# Reading a minibinder's interface with a DUF1826 protein

A lysine in a surface loop stands out at this binding site, because the binder meets it with a salt bridge, with hydrogen bonds and with an aromatic ring. It belongs to our target, a DUF1826 domain-containing protein from Nitrosomonas sp. All structures and outcomes here are computed by a structural model, so they are plausible predictions that no measurement has verified.

Target sequence: MQTYPATDHLLNQVTSAQSTYVTGCAPEVLAQIYDMQINMCILQRSIAPDVRMYAAFLQQEYVDYQLIRRVNIPSVVDVLMGSLPAHSMRVSFIEDVAMAVDMFSCLFDLDHAGLRLLVLNKTMCPRFHADKVPCRLVTTYAGKGTEWLDREGIDRSALGTSEEPIVEHDLIQHLSEGDIALLKGDGWEGNEGSGVIHRSPYLNDNETRLLLTLDFV

Starting minibinder, 90 residues: MAKDDREFLEAIARLFPGEDEELKRLMEEAKRLFEKAEEVKGESKEEREKVDDEIDLVLYKISLIAEYMFDPMYNELKKYMKKREKRRKQ

Computed backbone of the complex, before any changes:
């Protein structure tokens, strides 16, 4: 008797029907962003110890650090070596960022990506919203990850009004440290009004996060 | 400065609420770079591309602010950036 692993996989997808996201540990999960039904792809991974060590250094020593650059695959290492504070683990951190730039640029066939690397000590975007851009890559190297909602968790007509909807705590999803996520926005052709609803996590007075975002430019 | 660049600055000035200091600074920097682009037209390709790269970075920074401020301004910026991309590829 033959079981049907592919059929079982499809049944699992069907039993989670109406889900707008996929998650996995292989980089190929990111390519599913081209599926019209998928708003968000999450590549789960562990950050290498050297990368984590540099992230902690930057997070602790450079409060309010902000780096905004246009990069491409050939230039990103040199750009970051010229911009990031010196530390013995800096090269390891830069190589991880370069991998993210490589994946994002190749996935979308981009000549350049907009790179933003921020140490945040305040809640940057505390309200649930959808981005106006077509798609954004996010990853948190240190600290709390981005909070987000499956599309079934909120009344979108209430977004951006003074009467923000009450969202049950159980419906709020959390990206983990190191997760590489693609978030479709309202600017993706065919996804108007359906962008991933997300917000910055709340930060206590002594909390910081190190956030990387990549954009189309 | 080129006609498209002037039209962009004028369009944003009409839409600009006037209260964001970082956006004001970036718009002044864009204006300076648009003028510099005219000054370097007779220089090497390398020097002209340097100025264009600075402009593109400023436009990216403006887009990060405009996304959260005001839809007509964001739309005008994206329209200009698309025109600029085509112009550079010619």

That lysine is the target's Lys132. From binder helix 4, Asp71 forms a salt bridge with it and Tyr74 rests against it. From helix 3, Glu67 packs against it and hydrogen-bonds with it while pairing with target Arg136, and Tyr68 touches target Cys125.

Helix 3 also crosses the target's strands. Binder Leu57, Tyr60, Lys61 and Leu64 gather around target Ile68, and binder Asp56 pairs with target Arg70. We compare each mutant with the best design so far, initially the starting design.

## Asp56→Arg and Lys61→Asp

The predicted effect of Asp56→Arg with Lys61→Asp on binding is strongly unfavorable. Both mutations reverse a charge on helix 3, and the mutant has no reliable placement on the target. Asp56 pairs with target Arg70, so an arginine here probably brings repulsion, while aspartate lacks the long chain that Lys61 lays against target Ile68. We cannot separate the two effects.

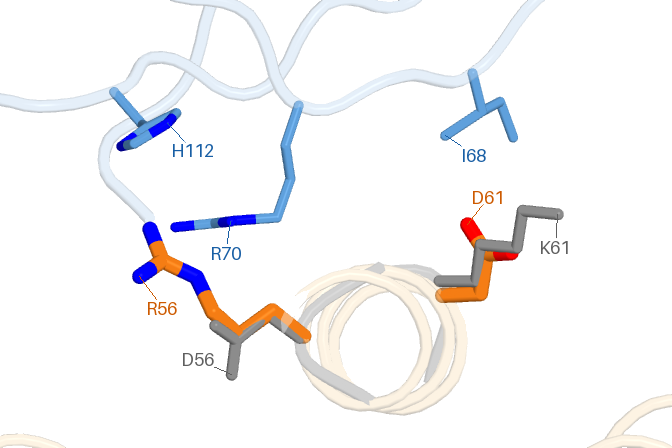
Asp56→Arg and Lys61→Asp overlaid on the earlier pose, with old side chains gray, new ones orange, and target Ile68, Arg70 and His112 blue. In every panel, a dashed line is a polar contact in that particular model; the text follows the consensus of the predictions, so the two can differ.

## Tyr60→Trp

With Tyr60→Trp, the binder is expected to hold the target more loosely. Tyr60 lies against target Ile68, Gly114, Asp215 and Val217, hydrogen-bonding to Asp215 and the Gly114 backbone. Tryptophan keeps that packing and reaches target Leu115 and Arg116, but the hydrogen bonds vanish and binder Leu64 loses touch with Ile68. A larger ring apparently cannot make up for these losses.

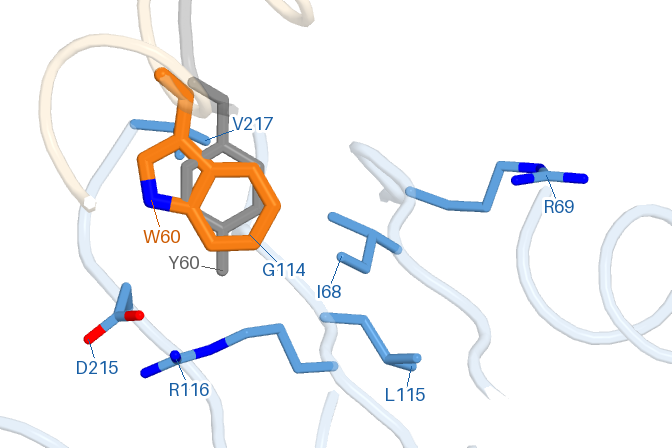
Tyr60→Trp among target Ile68, Gly114, Leu115, Arg116, Asp215 and Val217.

## Tyr60→Ser and Glu67→Gln

In silico, the affinity of the Tyr60→Ser, Glu67→Gln mutant falls far below that of the best design so far. No trustworthy complex emerges. Serine's hydroxyl is probably too close to the helix to reach target Asp215, and glutamine has no charge to offer target Arg136. Either loss, or both, could be responsible.

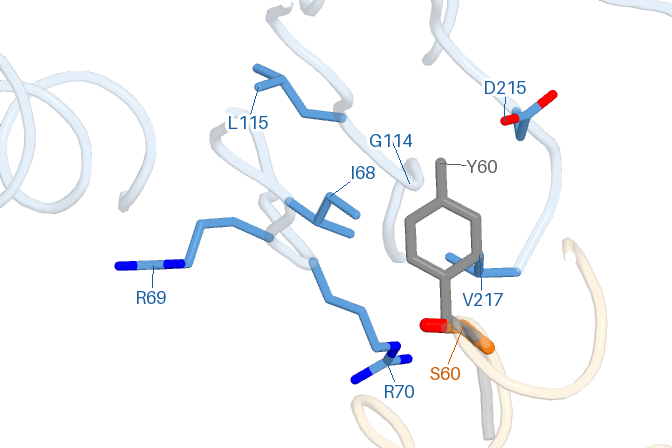
Tyr60→Ser overlaid on the earlier pose, near target Ile68, Gly114, Asp215 and Val217.

## Glu67→Phe

The short version for Glu67→Phe: much worse predicted binding. The model cannot place this mutant with confidence, so we reason from what is removed. Glutamate's carboxylate pairs with target Arg136 and accepts a hydrogen bond from the Lys132 backbone, and a phenyl ring can do neither.

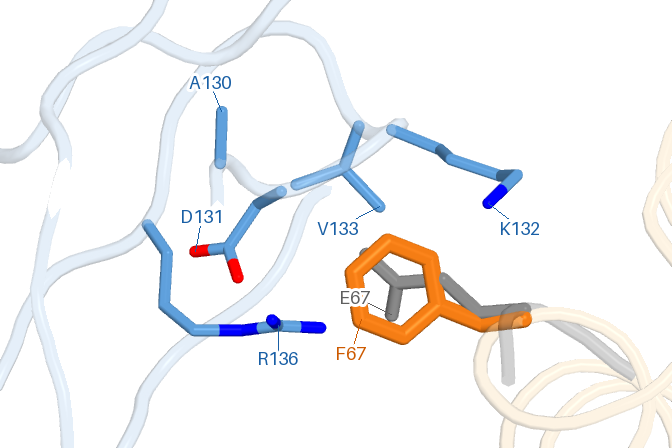
Glu67→Phe overlaid on the earlier pose, beside target Asp131, Lys132 and Arg136.

## Glu67→Trp

We make the mutation Glu67→Trp, and the computed outcome is a steep decline in binding. The indole lies against target Asp131 and Arg136, but the salt bridge and the hydrogen bonds with Lys132 are gone. Elsewhere, binder Asp53 pairs with target Arg70, and binder Tyr74 reaches target Val133. These gains seem a poor exchange for glutamate's polar contacts.

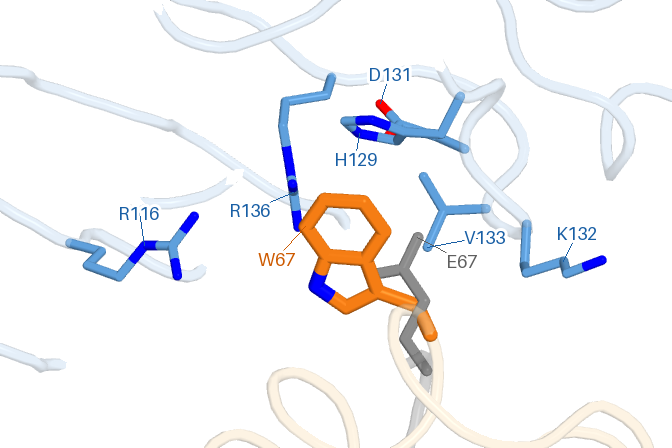
Glu67→Trp with target Asp131, Lys132, Val133 and Arg136.

## Tyr60→Lys

For Tyr60→Lys, the modelled effect on binding is highly unfavorable. A lysine could in principle pair with target Asp215, but no dependable bound arrangement appears. A flexible, charged chain is presumably a poor substitute for a flat ring against the nonpolar Ile68 and Val217 of the target.

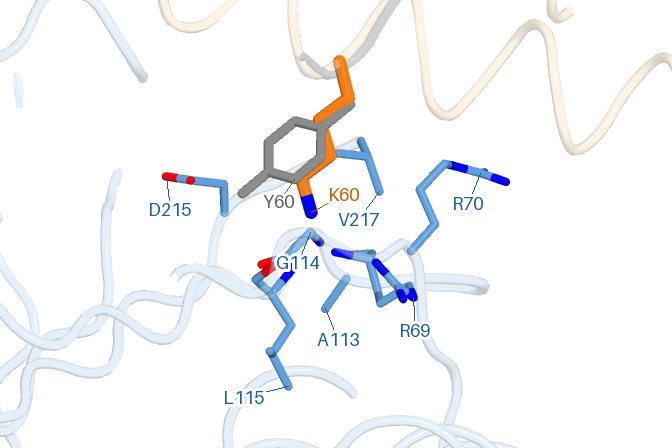
Tyr60→Lys overlaid on the earlier pose, near target Arg70, Gly114, Asp215 and Val217.

## Tyr60→Leu

As for Tyr60→Leu, this mutant is predicted to bind far more loosely. Its position on the target is uncertain. Leucine is nonpolar, but it is shorter than tyrosine and cannot hydrogen-bond through its side chain to target Asp215. Taken together, the substitutions here suggest that the site needs both the ring and the hydroxyl at its tip.

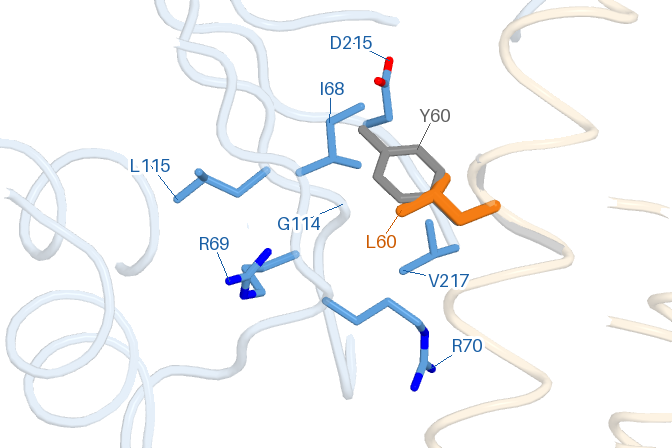
Tyr60→Leu overlaid on the earlier pose, near target Ile68, Gly114, Asp215 and Val217.

## Ala30→Leu

The computed affinity of the Ala30→Leu mutant improves over the best design so far. Position 30 lies in helix 2, where neither residue makes lasting contact with the target. At the interface, binder Asp56 actually loses its salt bridge to target Arg70, so the contacts do not explain the gain. Leucine may improve the binder's own packing, but that is conjecture. We carry Leu30 forward.

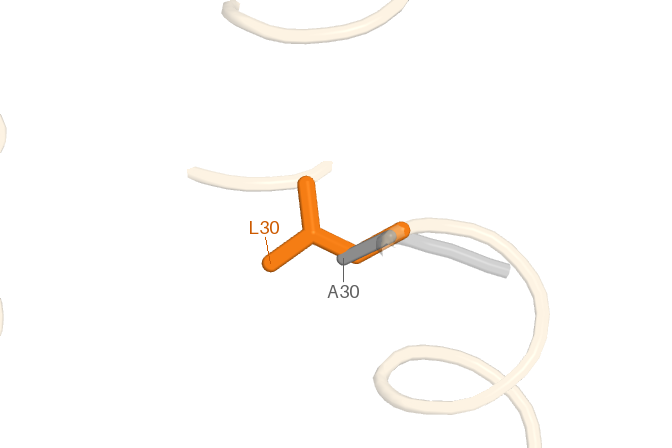
Ala30→Leu, with no target residue near enough to be drawn.

## Asp56→Gln

In short, Asp56→Gln gives about the same predicted binding. In the best design so far, Asp56 leans on target Arg70 without a salt bridge, and glutamine does likewise. The negative charge therefore seems dispensable in this setting. We keep Asp56.

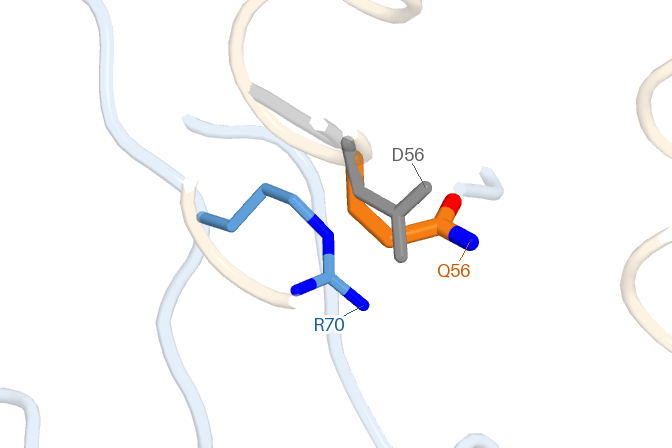
Asp56→Gln beside target Arg70.

## Glu67→Asp

The binder receives Glu67→Asp, and the modelled result is a decline in binding. Aspartate retains the salt bridge to target Arg136 and the hydrogen bonds with Lys132, and it still sits near the like charge of target Asp131. What it loses is the packing against Lys132, probably because it is one methylene shorter. Keeping the carboxylate may be why it costs less than the aromatic replacements.

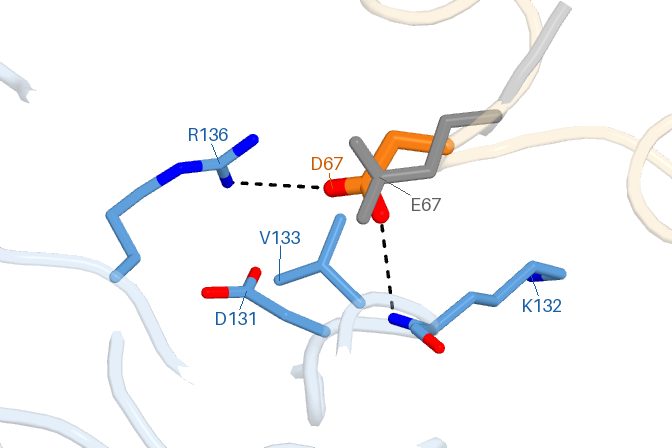
Glu67→Asp with target Asp131, Lys132, Val133 and Arg136.

## Glu67→Leu

Glu67→Leu has a strongly unfavorable predicted effect on binding. The model settles on no convincing complex. Leucine is much closer to glutamate in size than the aromatic residues are, which suggests that their shared problem is the missing carboxylate beside target Arg136 and Lys132.

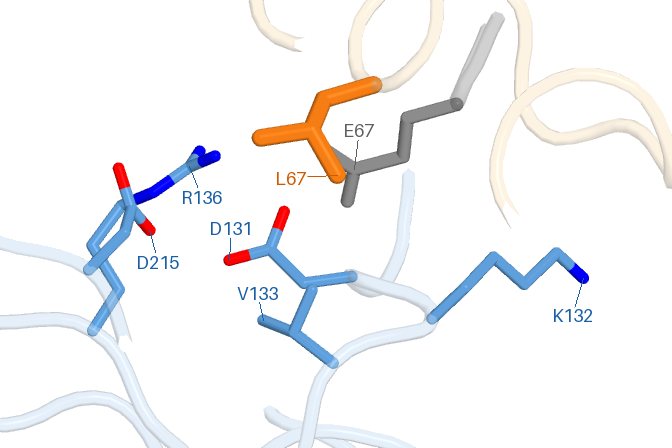
Glu67→Leu near target Asp131, Lys132, Arg136 and Asp215.

## Leu57→Ala and Met69→Tyr

With Leu57→Ala and Met69→Tyr, the binder is expected to grip the target far more weakly. There is no reliable structure to inspect. In the best design so far, Leu57 covers target Ile68, Arg69 and Arg70, whereas Met69, in the loop after helix 3, has no stable target contact. Losing leucine's nonpolar surface is a plausible cause, but the new tyrosine may contribute.

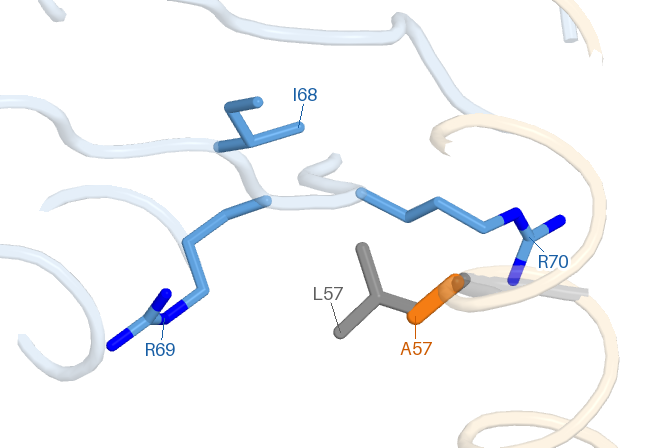
Leu57→Ala overlaid on the earlier pose, facing target Ile68, Arg69 and Arg70.

## Glu67→Trp in the Leu30 design

In silico, Glu67→Trp leaves affinity far below that of the best design so far. With Leu30 present, this mutant cannot be placed reliably at all. The change in helix 2 apparently does not relieve the need for a carboxylate facing target Arg136 and Lys132.

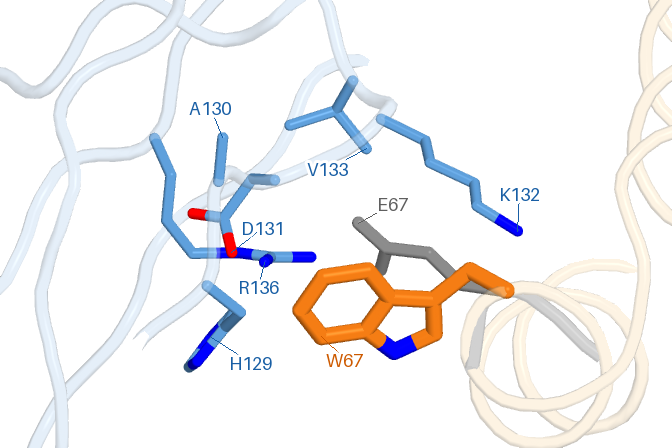
Glu67→Trp overlaid on the earlier pose, beside target His129, Asp131, Lys132 and Arg136.

## Asp56→Gln and Asp71→Leu

The short version for Asp56→Gln with Asp71→Leu: much worse expected binding. Gln56 still rests on target Arg70. Leu71 touches target Lys132 but cannot replace aspartate's salt bridge, and the backbone of binder Glu67 loses its hydrogen bond to that lysine. Binder Leu57 also leaves Arg70, and binder Glu85 approaches the like charge of target Asp111.

Because Asp56→Gln alone changes little in this same design, Asp71→Leu is the likely cause. The lysine seems to need a charged partner here.

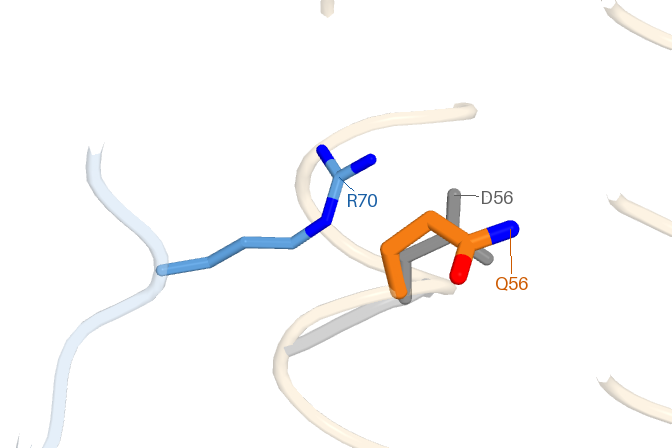
Asp56→Gln in the double mutant, next to target Arg70.

## Leu9→Gln and Tyr74→Trp

We introduce Leu9→Gln and Tyr74→Trp, and the predicted outcome for binding is an improvement. Trp74 keeps tyrosine's contact with target Lys132 and extends to Val133, while the backbone of binder Met69 gains a hydrogen bond to Lys132. Position 9, in helix 1, has no persistent target contact before or after. The broader ring plausibly covers the target loop better, although neither mutation is tested alone. Both are carried forward.

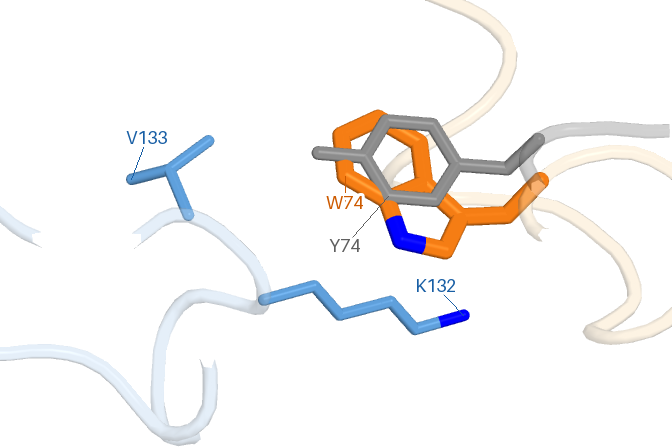
Tyr74→Trp beside target Lys132 and Val133.

## Asp56→Gln and Leu57→Glu

The computed effect of Asp56→Gln with Leu57→Glu on binding is highly unfavorable. Gln56 stays against target Arg70. Glu57 touches target Arg69 and hydrogen-bonds to the Arg70 backbone, but gives up leucine's packing against Ile68 and Arg70. Binder Met69 also loses its bond to target Lys132.

Since Asp56→Gln is tolerated in an earlier design, suspicion falls on Glu57, whose charge is probably ill suited to the nonpolar Ile68.

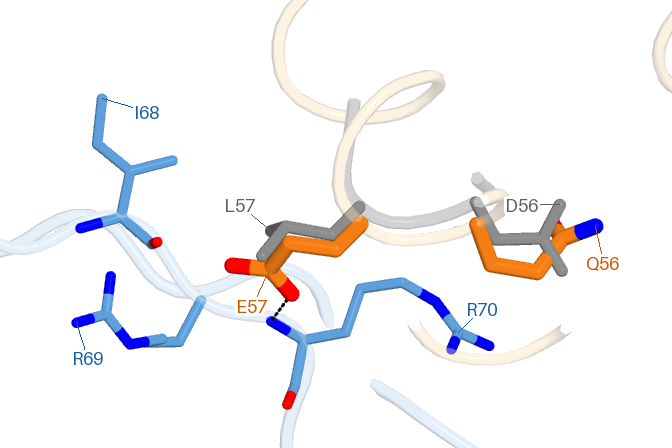
Leu57→Glu and Asp56→Gln facing target Ile68, Arg69 and Arg70.

## Tyr68→His and Phe70→Pro

With Tyr68→His and Phe70→Pro, the binder is predicted to hold the target more tightly. Where Tyr68 packs against target Cys125, histidine only grazes it. In the binder's loop, Phe70 has no consistent target contact, and proline just brushes Lys132.

Farther away, binder Asp56 regains its salt bridge with target Arg70, and binder Arg88 no longer crowds that like charge. The local contacts do not explain the gain. Proline may stiffen the loop and adjust how the helices sit, but we cannot credit either mutation alone. We keep both.

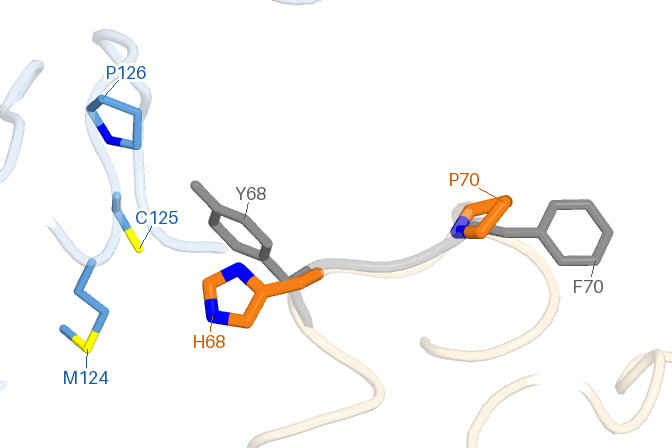
Tyr68→His and Phe70→Pro with target Met124, Cys125 and Pro126.

## The resulting design

The best design overall carries Leu9→Gln, Ala30→Leu, Tyr68→His, Phe70→Pro and Tyr74→Trp. It is predicted to bind far better than the starting design, and its interface is modelled with confidence.

Final sequence: MAKDDREFQEAIARLFPGEDEELKRLMEELKRLFEKAEEVKGESKEEREKVDDEIDLVLYKISLIAEHMPDPMWNELKKYMKKREKRRKQ

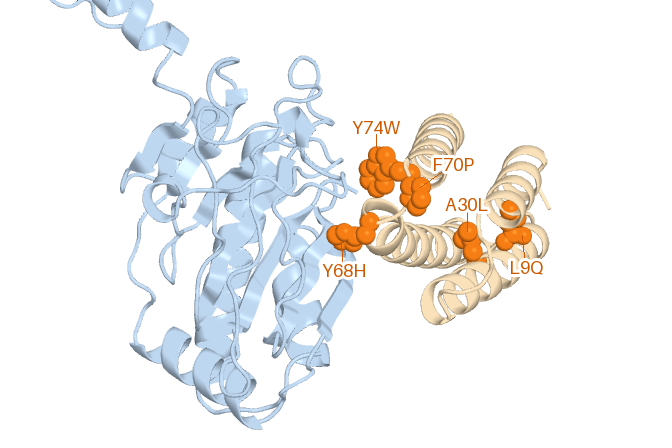
The whole final complex, with the target pale blue, the binder pale orange and the side chains that differ from the start as orange spheres.

## What this target wants from a binder

Over the target's strands, the predictions favor tyrosine at binder position 60, with its ring against Ile68, Gly114 and Val217 and its hydroxyl bonded to Asp215. Paired mutations also point to leucine at 57. Binder Lys61 and Leu64 complete the packing around Ile68, though neither is varied alone. Position 56 accepts aspartate or, at least where its salt bridge is already absent, glutamine.

Around target Lys132, the predictions favor acidic partners: glutamate at binder position 67, which both packs against the lysine and pairs with Arg136, and probably aspartate at 71. Tryptophan at 74 spans Lys132 and Val133 and is favored together with Gln9, as is His68 together with Pro70. Leu30 shows that a position away from the interface can also improve predicted binding.

The predictions argue against replacing Tyr60, even with a larger ring, and against shortening Glu67 or trading either of those acids for a nonpolar side chain. With less certainty, they also disfavor a small or acidic residue at 57 and reversing the charges at 56 and 61 together. On this surface, added packing does not appear to repay the loss of a well-placed polar group.